# Designing a minibinder against the ATP synthase gamma chain

The binder covers a stretch of helix near the N-terminus of the ATP synthase gamma chain from Eubacteriales, together with a neighboring loop and a few residues from farther along the chain. This surface mixes nonpolar side chains with lysines and arginines.

Target sequence: MATANLKDIKRRIKSVESTMQITKAMELVASSKLRRAKEKAERAEPFFNMLYQMMCQIVAESGDFQSTFLQHHTGGAVLLIAIAGDRGLAGGFNSNVFKQVQIRMEELQTAGREPVVIAIGRKAVEYFQRRNVRILAEFENIGEDITVYKALDIAERIVTLYEKGDIQAVELIYTNYVSPLVQEAHHMHVMPVEHLEYAPGGYHALTTYEPSPEAVFDALIPKYLAGMLYCAVIESFAAEQAARRLAMENATDNATEMITDLSLVYNRARQSAITQEITEIVSGANAQS

The starting design is a helical minibinder of 94 residues, which faces the target with its first and third helices.

Starting sequence: DEDEIFNALDAFVDLFFDANELAQKIDDDDDDDDDDDDKRDELRKLIKMLIAALKKAIRLLGKYLDEDDDDDDEFEEIYEFLKKMLKKLKEYME

Predicted starting complex, target first:
């Protein structure tokens, strides 16, 4: 009994030590990926901000302006683009996205609108495959390596479906990287495009748009949508890595405490077994007398 | 080069995730039967790939630690752990 406890305790200590080293390695990798994702997002942000400002300027300078991408619809299918991770062990990162998805899906059902999804990340693919919902596309392992070209390819497909009327709105559920300690699942409306008002009173010299302001605006839509998608995927990936780093740091701390506690138990049990052996030897010697 | 070390660790971590997920599927399948042999074969393939990734990470970390005058305690701890894990995985595959 005491000998079996010592052997089991020692095995447990070695198992916890192995887990601790794996979580340290995962923490280091997640930190590296987080830094790279933040740099990638920072490089892309000015260009997409410029596209947004160009669209705002066109709308502000063109008094009698109409575009299907600005018109609100009260019915029809709604595309939900849900961005989760490809792996677990990132705390609540994936489940927080799916909580927002469930809330939005219930709202759409109550409003009589059909949800249609694009799943980004293996966890999102698995989530939607277990549900009765129309899936337009599935993408895995694109968070780290997404390019503007890939985002544009996806965006052009979405714009085609929107122009045909197959979908009447586009919405995005992704995770906002707020800080190393805070990542928040967020729901955003993407199309129809909203809130294009730029600086108040900012109507200056007229710009000529060829062939028309509407044609230029509509030509910018796929690039704008690609920018929003690209940035959302990168930001979600950064948030995933931040959440994983924190989860791995906590797991390492918990393992350290467990090793300390198990080591104390091991040392006490080892000392008790030695004392009992001595007592048995002495008792055996006395019985021979 | 630190970039080569991070790429090697990333490959190890990815394979570790794949192996752990498959091992959990084997454990979670209470309705036994049968197809656990196919999953165990897949797990053995993943473990072989994991062993290869460990050897690469160990080689790169060992070269880095030998060449760098500023020893990094975290890299050295990971290096020793990867060597222990490689030994255990080789014994498991015997």

All structures and outcomes here are computed, not measured, with binding predicted from how a model scores the interface. Each step is compared with the template, meaning the best design up to that point.

## Step 1: F17W

What happens when Phe17, on the binder's first helix, becomes tryptophan?

Prediction: affinity rises. Phe17 rests against the target's Met26, Arg87 and Leu89. Tryptophan keeps these partners and also reaches Gly88, so its broader ring probably covers more of the patch where helix and loop meet. F17W enters the template.

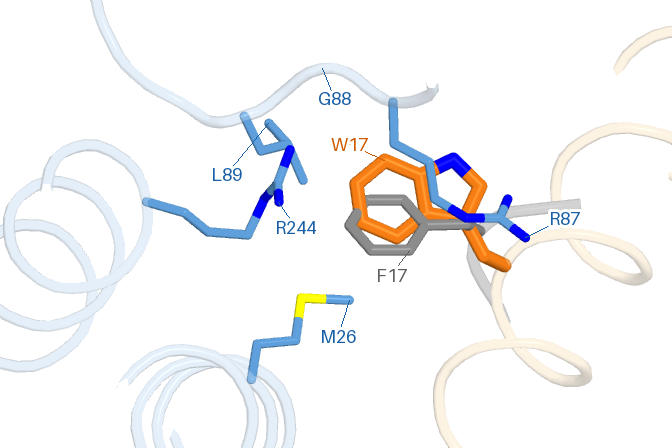
F17W beside target Met26, Arg87, Gly88, Leu89 and Arg244, with the old side chain gray, the new one orange and target residues blue. Each close-up shows one of several predicted models, with close polar atoms joined by dashes; the text follows the consensus of the predictions, so the two can differ.

## Step 2: F6I

How does isoleucine fare in place of Phe6, near the start of the first helix?

Prediction: the variant is superior by the score. Phe6 lies against the target's Ser32, Lys33 and Arg36, whereas isoleucine only grazes Leu28, Val29, Ser32 and Arg36. A compact aliphatic group may suit this spot better than a ring, but such light contacts do not explain the gain. F6I is kept.

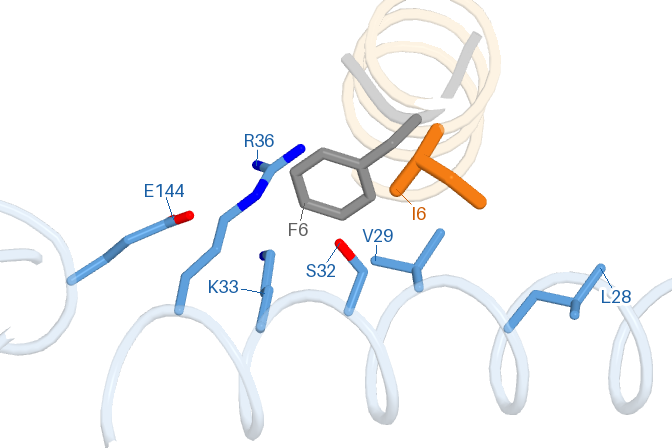
F6I with target Leu28, Val29, Ser32, Lys33 and Arg36.

## Step 3: V13I

What follows from changing Val13, in the first helix, to isoleucine?

Prediction: the substitution is expected to help. Valine meets only the target's Met26, while isoleucine, one carbon larger, also reaches Ala25 and Val29. Elsewhere, binder Ile6 settles against target Leu28 and Val29, and binder Trp17 gains target Arg244. Filling this nonpolar space seems to seat the whole helix more snugly. V13I is carried forward.

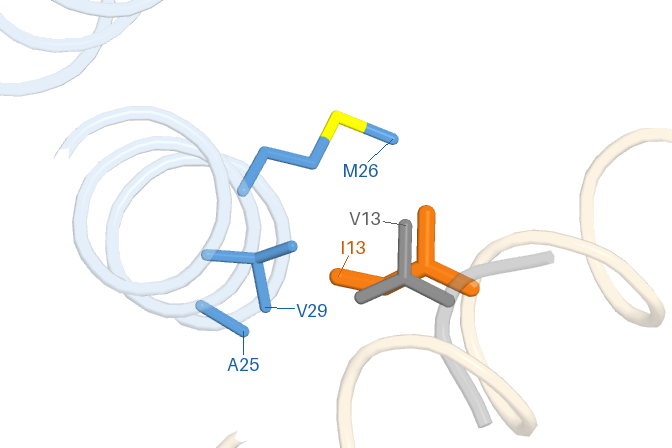
V13I with target Ala25, Met26 and Val29.

## Step 4: E74N

What is the effect of asparagine in place of Glu74, on the binder's third helix?

Prediction: affinity is essentially unchanged. Glu74 brushes the target's Gln21, Lys24 and Leu28, and the shorter, neutral asparagine brushes only Lys24. Such glancing contacts apparently contribute little. The template keeps Glu74.

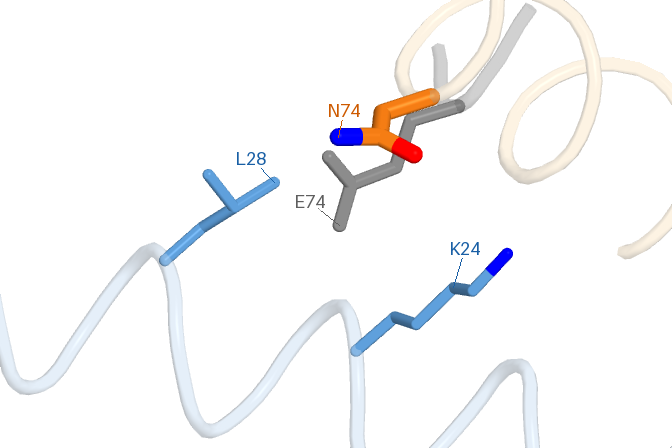
E74N with target Lys24 and Leu28.

## Step 5: D18F

How does the design respond when Asp18, in the first helix, becomes phenylalanine?

Prediction: affinity falls. Asp18 forms a salt bridge with the target's Arg87, while phenylalanine finds no lasting partner. Binder Trp17 also loses target Arg87 and Arg244. New salt bridges, from binder Asp3 to target Arg36 and binder Asp10 to target Arg87, evidently do not compensate. The charge at position 18 may help hold the arginine beside the tryptophan. Asp18 stays.

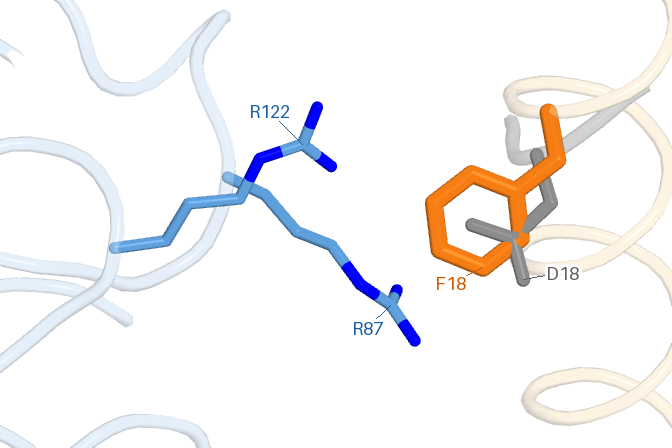
D18F with target Arg87 and Arg122.

## Step 6: W17H

What does histidine do in place of the binder's Trp17?

Prediction: this variant is inferior by the score. Tryptophan spans the target's Met26, Arg87, Leu89 and Arg244, but histidine retains only Met26. Its smaller, more polar ring probably cannot bridge helix and loop. The template retains Trp17.

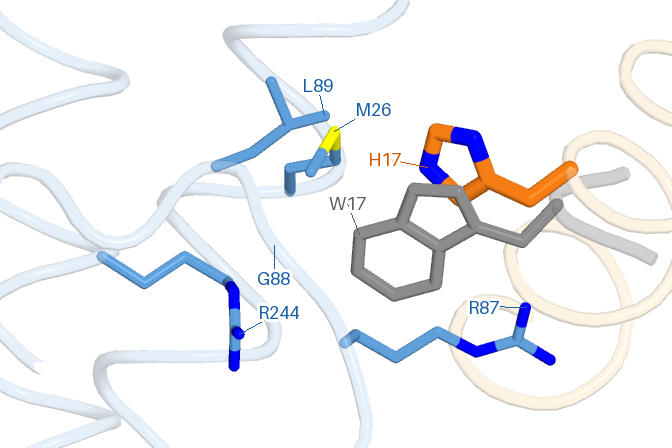
W17H with target Met26, Arg87, Gly88, Leu89 and Arg244.

## Step 7: L9Q

What happens when Leu9, in the first helix, becomes glutamine?

Prediction: affinity falls sharply. Leu9 makes only faint contact with the target's Val29, yet with glutamine the model cannot place the binder reliably. That one contact hardly accounts for so large a loss. Leucine may instead support the binder's own helical packing, which a polar amide could disturb. L9Q is discarded.

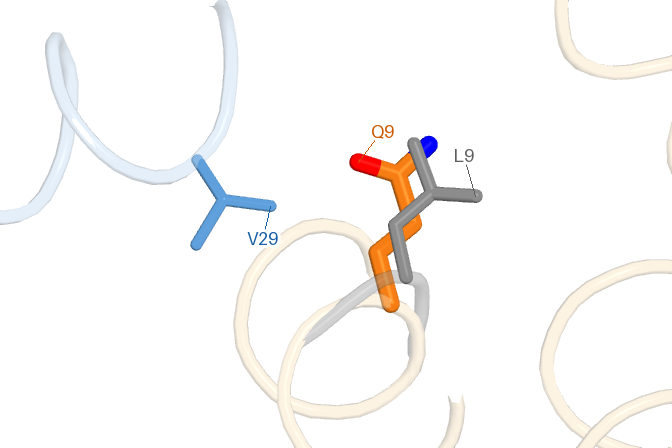
L9Q with target Val29.

## Step 8: E74F/E77L

How do phenylalanine at 74 and leucine at 77 fare together on the third helix?

Prediction: the pair is expected to hurt badly. Glu77 has a salt bridge with the target's Lys24 and a hydrogen bond to Gln21, and leucine offers only nonpolar contact with Gln21. Phe74 leans on Lys24, which Glu74 merely skimmed.

Binder Glu21 gains a salt bridge with target Arg87, but binder Ile6 loses target Val29 and binder Trp17 loses target Arg244. Greasy groups may be a poor match for this polar edge, though neither substitution can be blamed alone. Both are dropped.

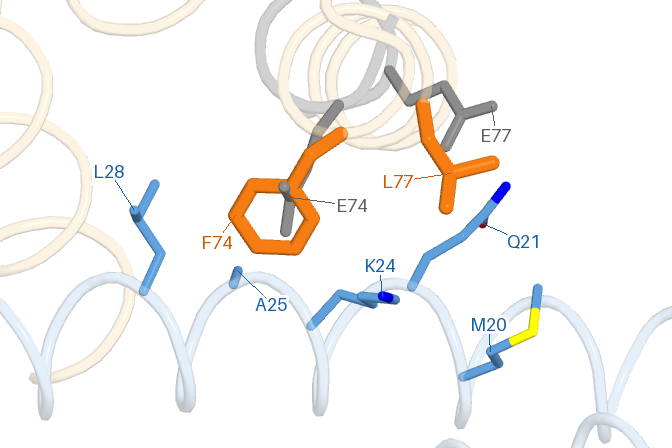
E74F/E77L with target Gln21, Lys24, Ala25 and Leu28.

## Step 9: F16W/L54T

What comes of tryptophan at 16, in the first helix, combined with threonine at 54, in the second?

Prediction: affinity goes up. Phe16 sits against the target's Ile22, and tryptophan extends to Met26 as well. Neither leucine nor threonine at 54 makes persistent contact with the target. Wider nonpolar coverage is a plausible reason, but the substitutions are not tested separately, so the credit belongs to the pair. Both join the template.

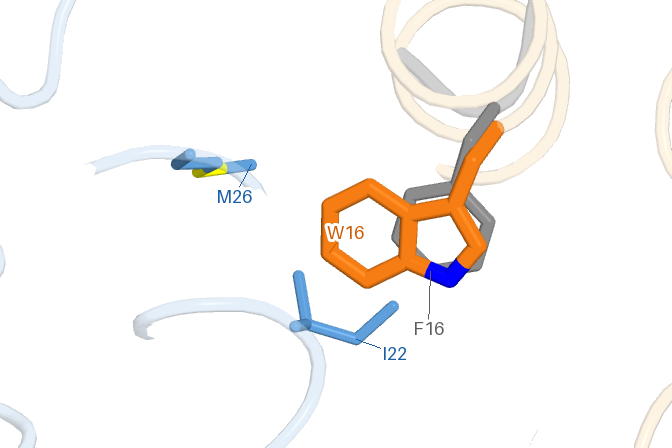
F16W with target Ile22 and Met26.

## Step 10: F12Q

What if Phe12, in the first helix, becomes glutamine?

Prediction: the change is expected to hurt. Phenylalanine presses against the target's Ile22, which glutamine scarcely reaches, and binder Ile6 loses target Val29. A polar amide is probably poor cover for an isoleucine side chain. Phe12 remains.

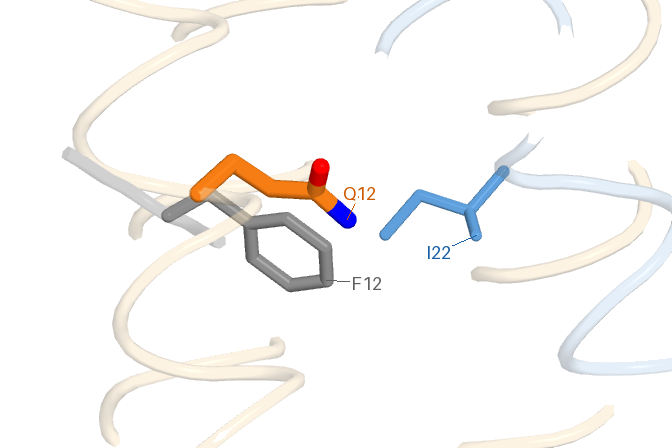
F12Q with target Ile22.

## Step 11: F81L

How does leucine compare with Phe81 on the third helix?

Prediction: leucine is inferior by the score. The ring lies across the target's Ser18, Gln21 and Ile22, while leucine holds only Gln21. Farther away, binder Asp3 loses its salt bridge with target Arg35, and binder Ile6 loses target Val29. Both side chains are nonpolar, so size and shape likely make the difference. The template keeps Phe81.

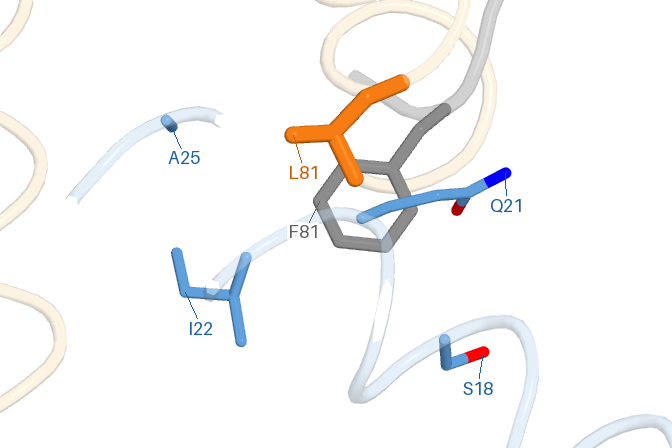
F81L with target Ser18, Gln21, Ile22 and Ala25.

## Step 12: E77Q

What results from turning the binder's Glu77 into glutamine?

Prediction: affinity holds about steady. The salt bridge with the target's Lys24 becomes a hydrogen bond to the same residue. A neutral polar partner appears sufficient, which suggests that losing this charge is not by itself the explanation for step 8. Glu77 is retained.

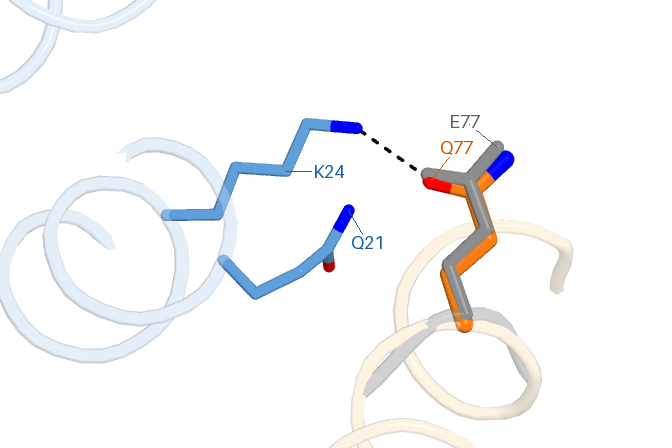
E77Q with target Gln21 and Lys24.

## Step 13: D14E

What does lengthening Asp14 to glutamate do in the first helix?

Prediction: the score shows no real difference. A backbone hydrogen bond with the target's Arg87 gives way to a salt bridge. Binder Asp18 already pairs with that arginine, so another acid may add little. The template is unchanged.

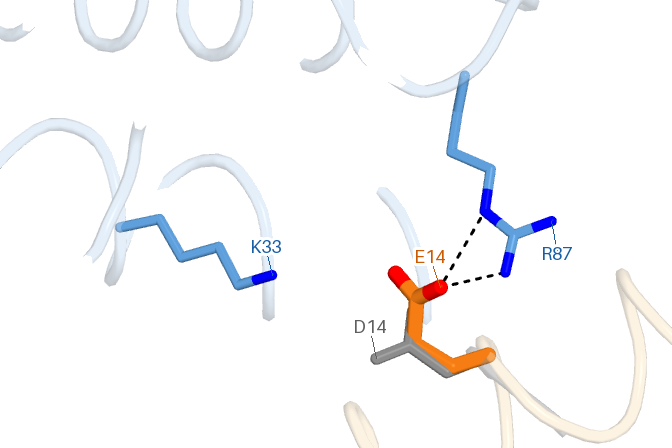
D14E with target Lys33 and Arg87.

## Step 14: W17F/F81L

What happens when binder position 17 returns to phenylalanine and Phe81 becomes leucine?

Prediction: affinity drops steeply. Phe17 keeps the target's Met26, Arg87 and Leu89 but loses Arg244, and Leu81 again holds only Gln21. Binder Asp3, Ile6 and Asn7 lose target Arg35, Val29 and Arg36, respectively. F81L alone costs less on the same template, so shrinking the ring at 17 appears to add to the damage, in line with step 1. Neither substitution is kept.

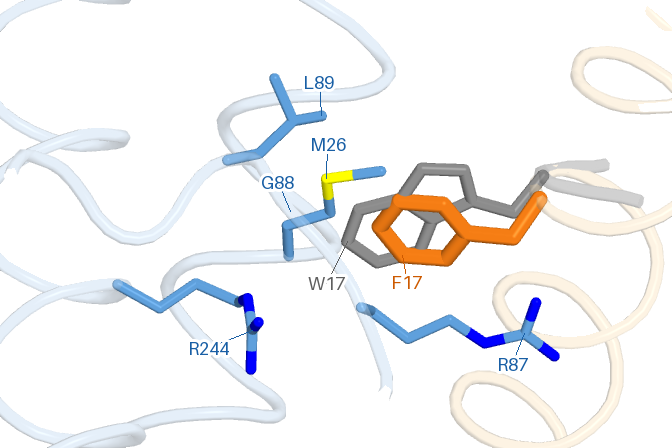
W17F, from the W17F/F81L variant, with target Met26, Arg87, Gly88, Leu89 and Arg244.

## The resulting design

The best design is the template from step 9, carrying F6I/V13I/F16W/F17W/L54T. It scores far above the starting design, and its interface is modelled with confidence.

Final sequence: DEDEIINALDAFIDLWWDANELAQKIDDDDDDDDDDDDKRDELRKLIKMLIAATKKAIRLLGKYLDEDDDDDDEFEEIYEFLKKMLKKLKEYME

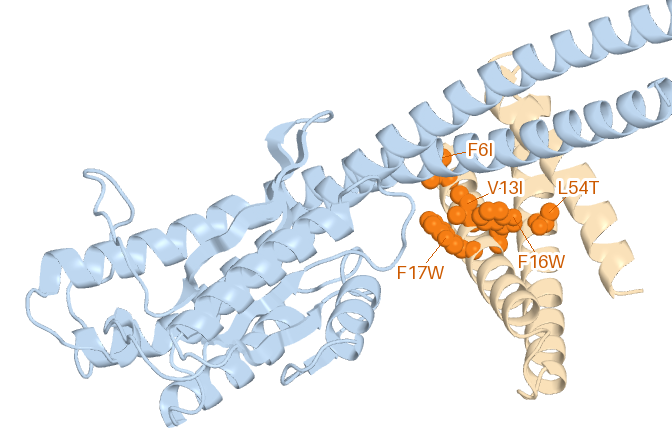
The whole final complex, with the target pale blue, the binder pale orange and side chains that differ from the start as orange spheres.

## What this target wants

The predictions favor close nonpolar coverage of the target helix from Ile22 to Val29. On the binder, that means isoleucine at 6 and 13, and phenylalanine at 12 and 81. Position 17 does best with tryptophan, reaching from target Met26 to Arg87, Leu89 and Arg244. Tryptophan at 16 is favored too, though only tested alongside Thr54.

Around this core, the predictions favor polar partners for the target's basic residues: aspartate at binder position 18 for Arg87, and glutamate or glutamine at 77 for Lys24. Binder Asp3, Asp10 and Glu21 also form modelled salt bridges, but their importance is untested. Position 14 accepts either acid, and 74 tolerates asparagine.

The changes predicted to weaken binding, and so to avoid, are smaller side chains at 17 or 81, glutamine at 9 or 12, phenylalanine at 18, and the nonpolar pair E74F/E77L.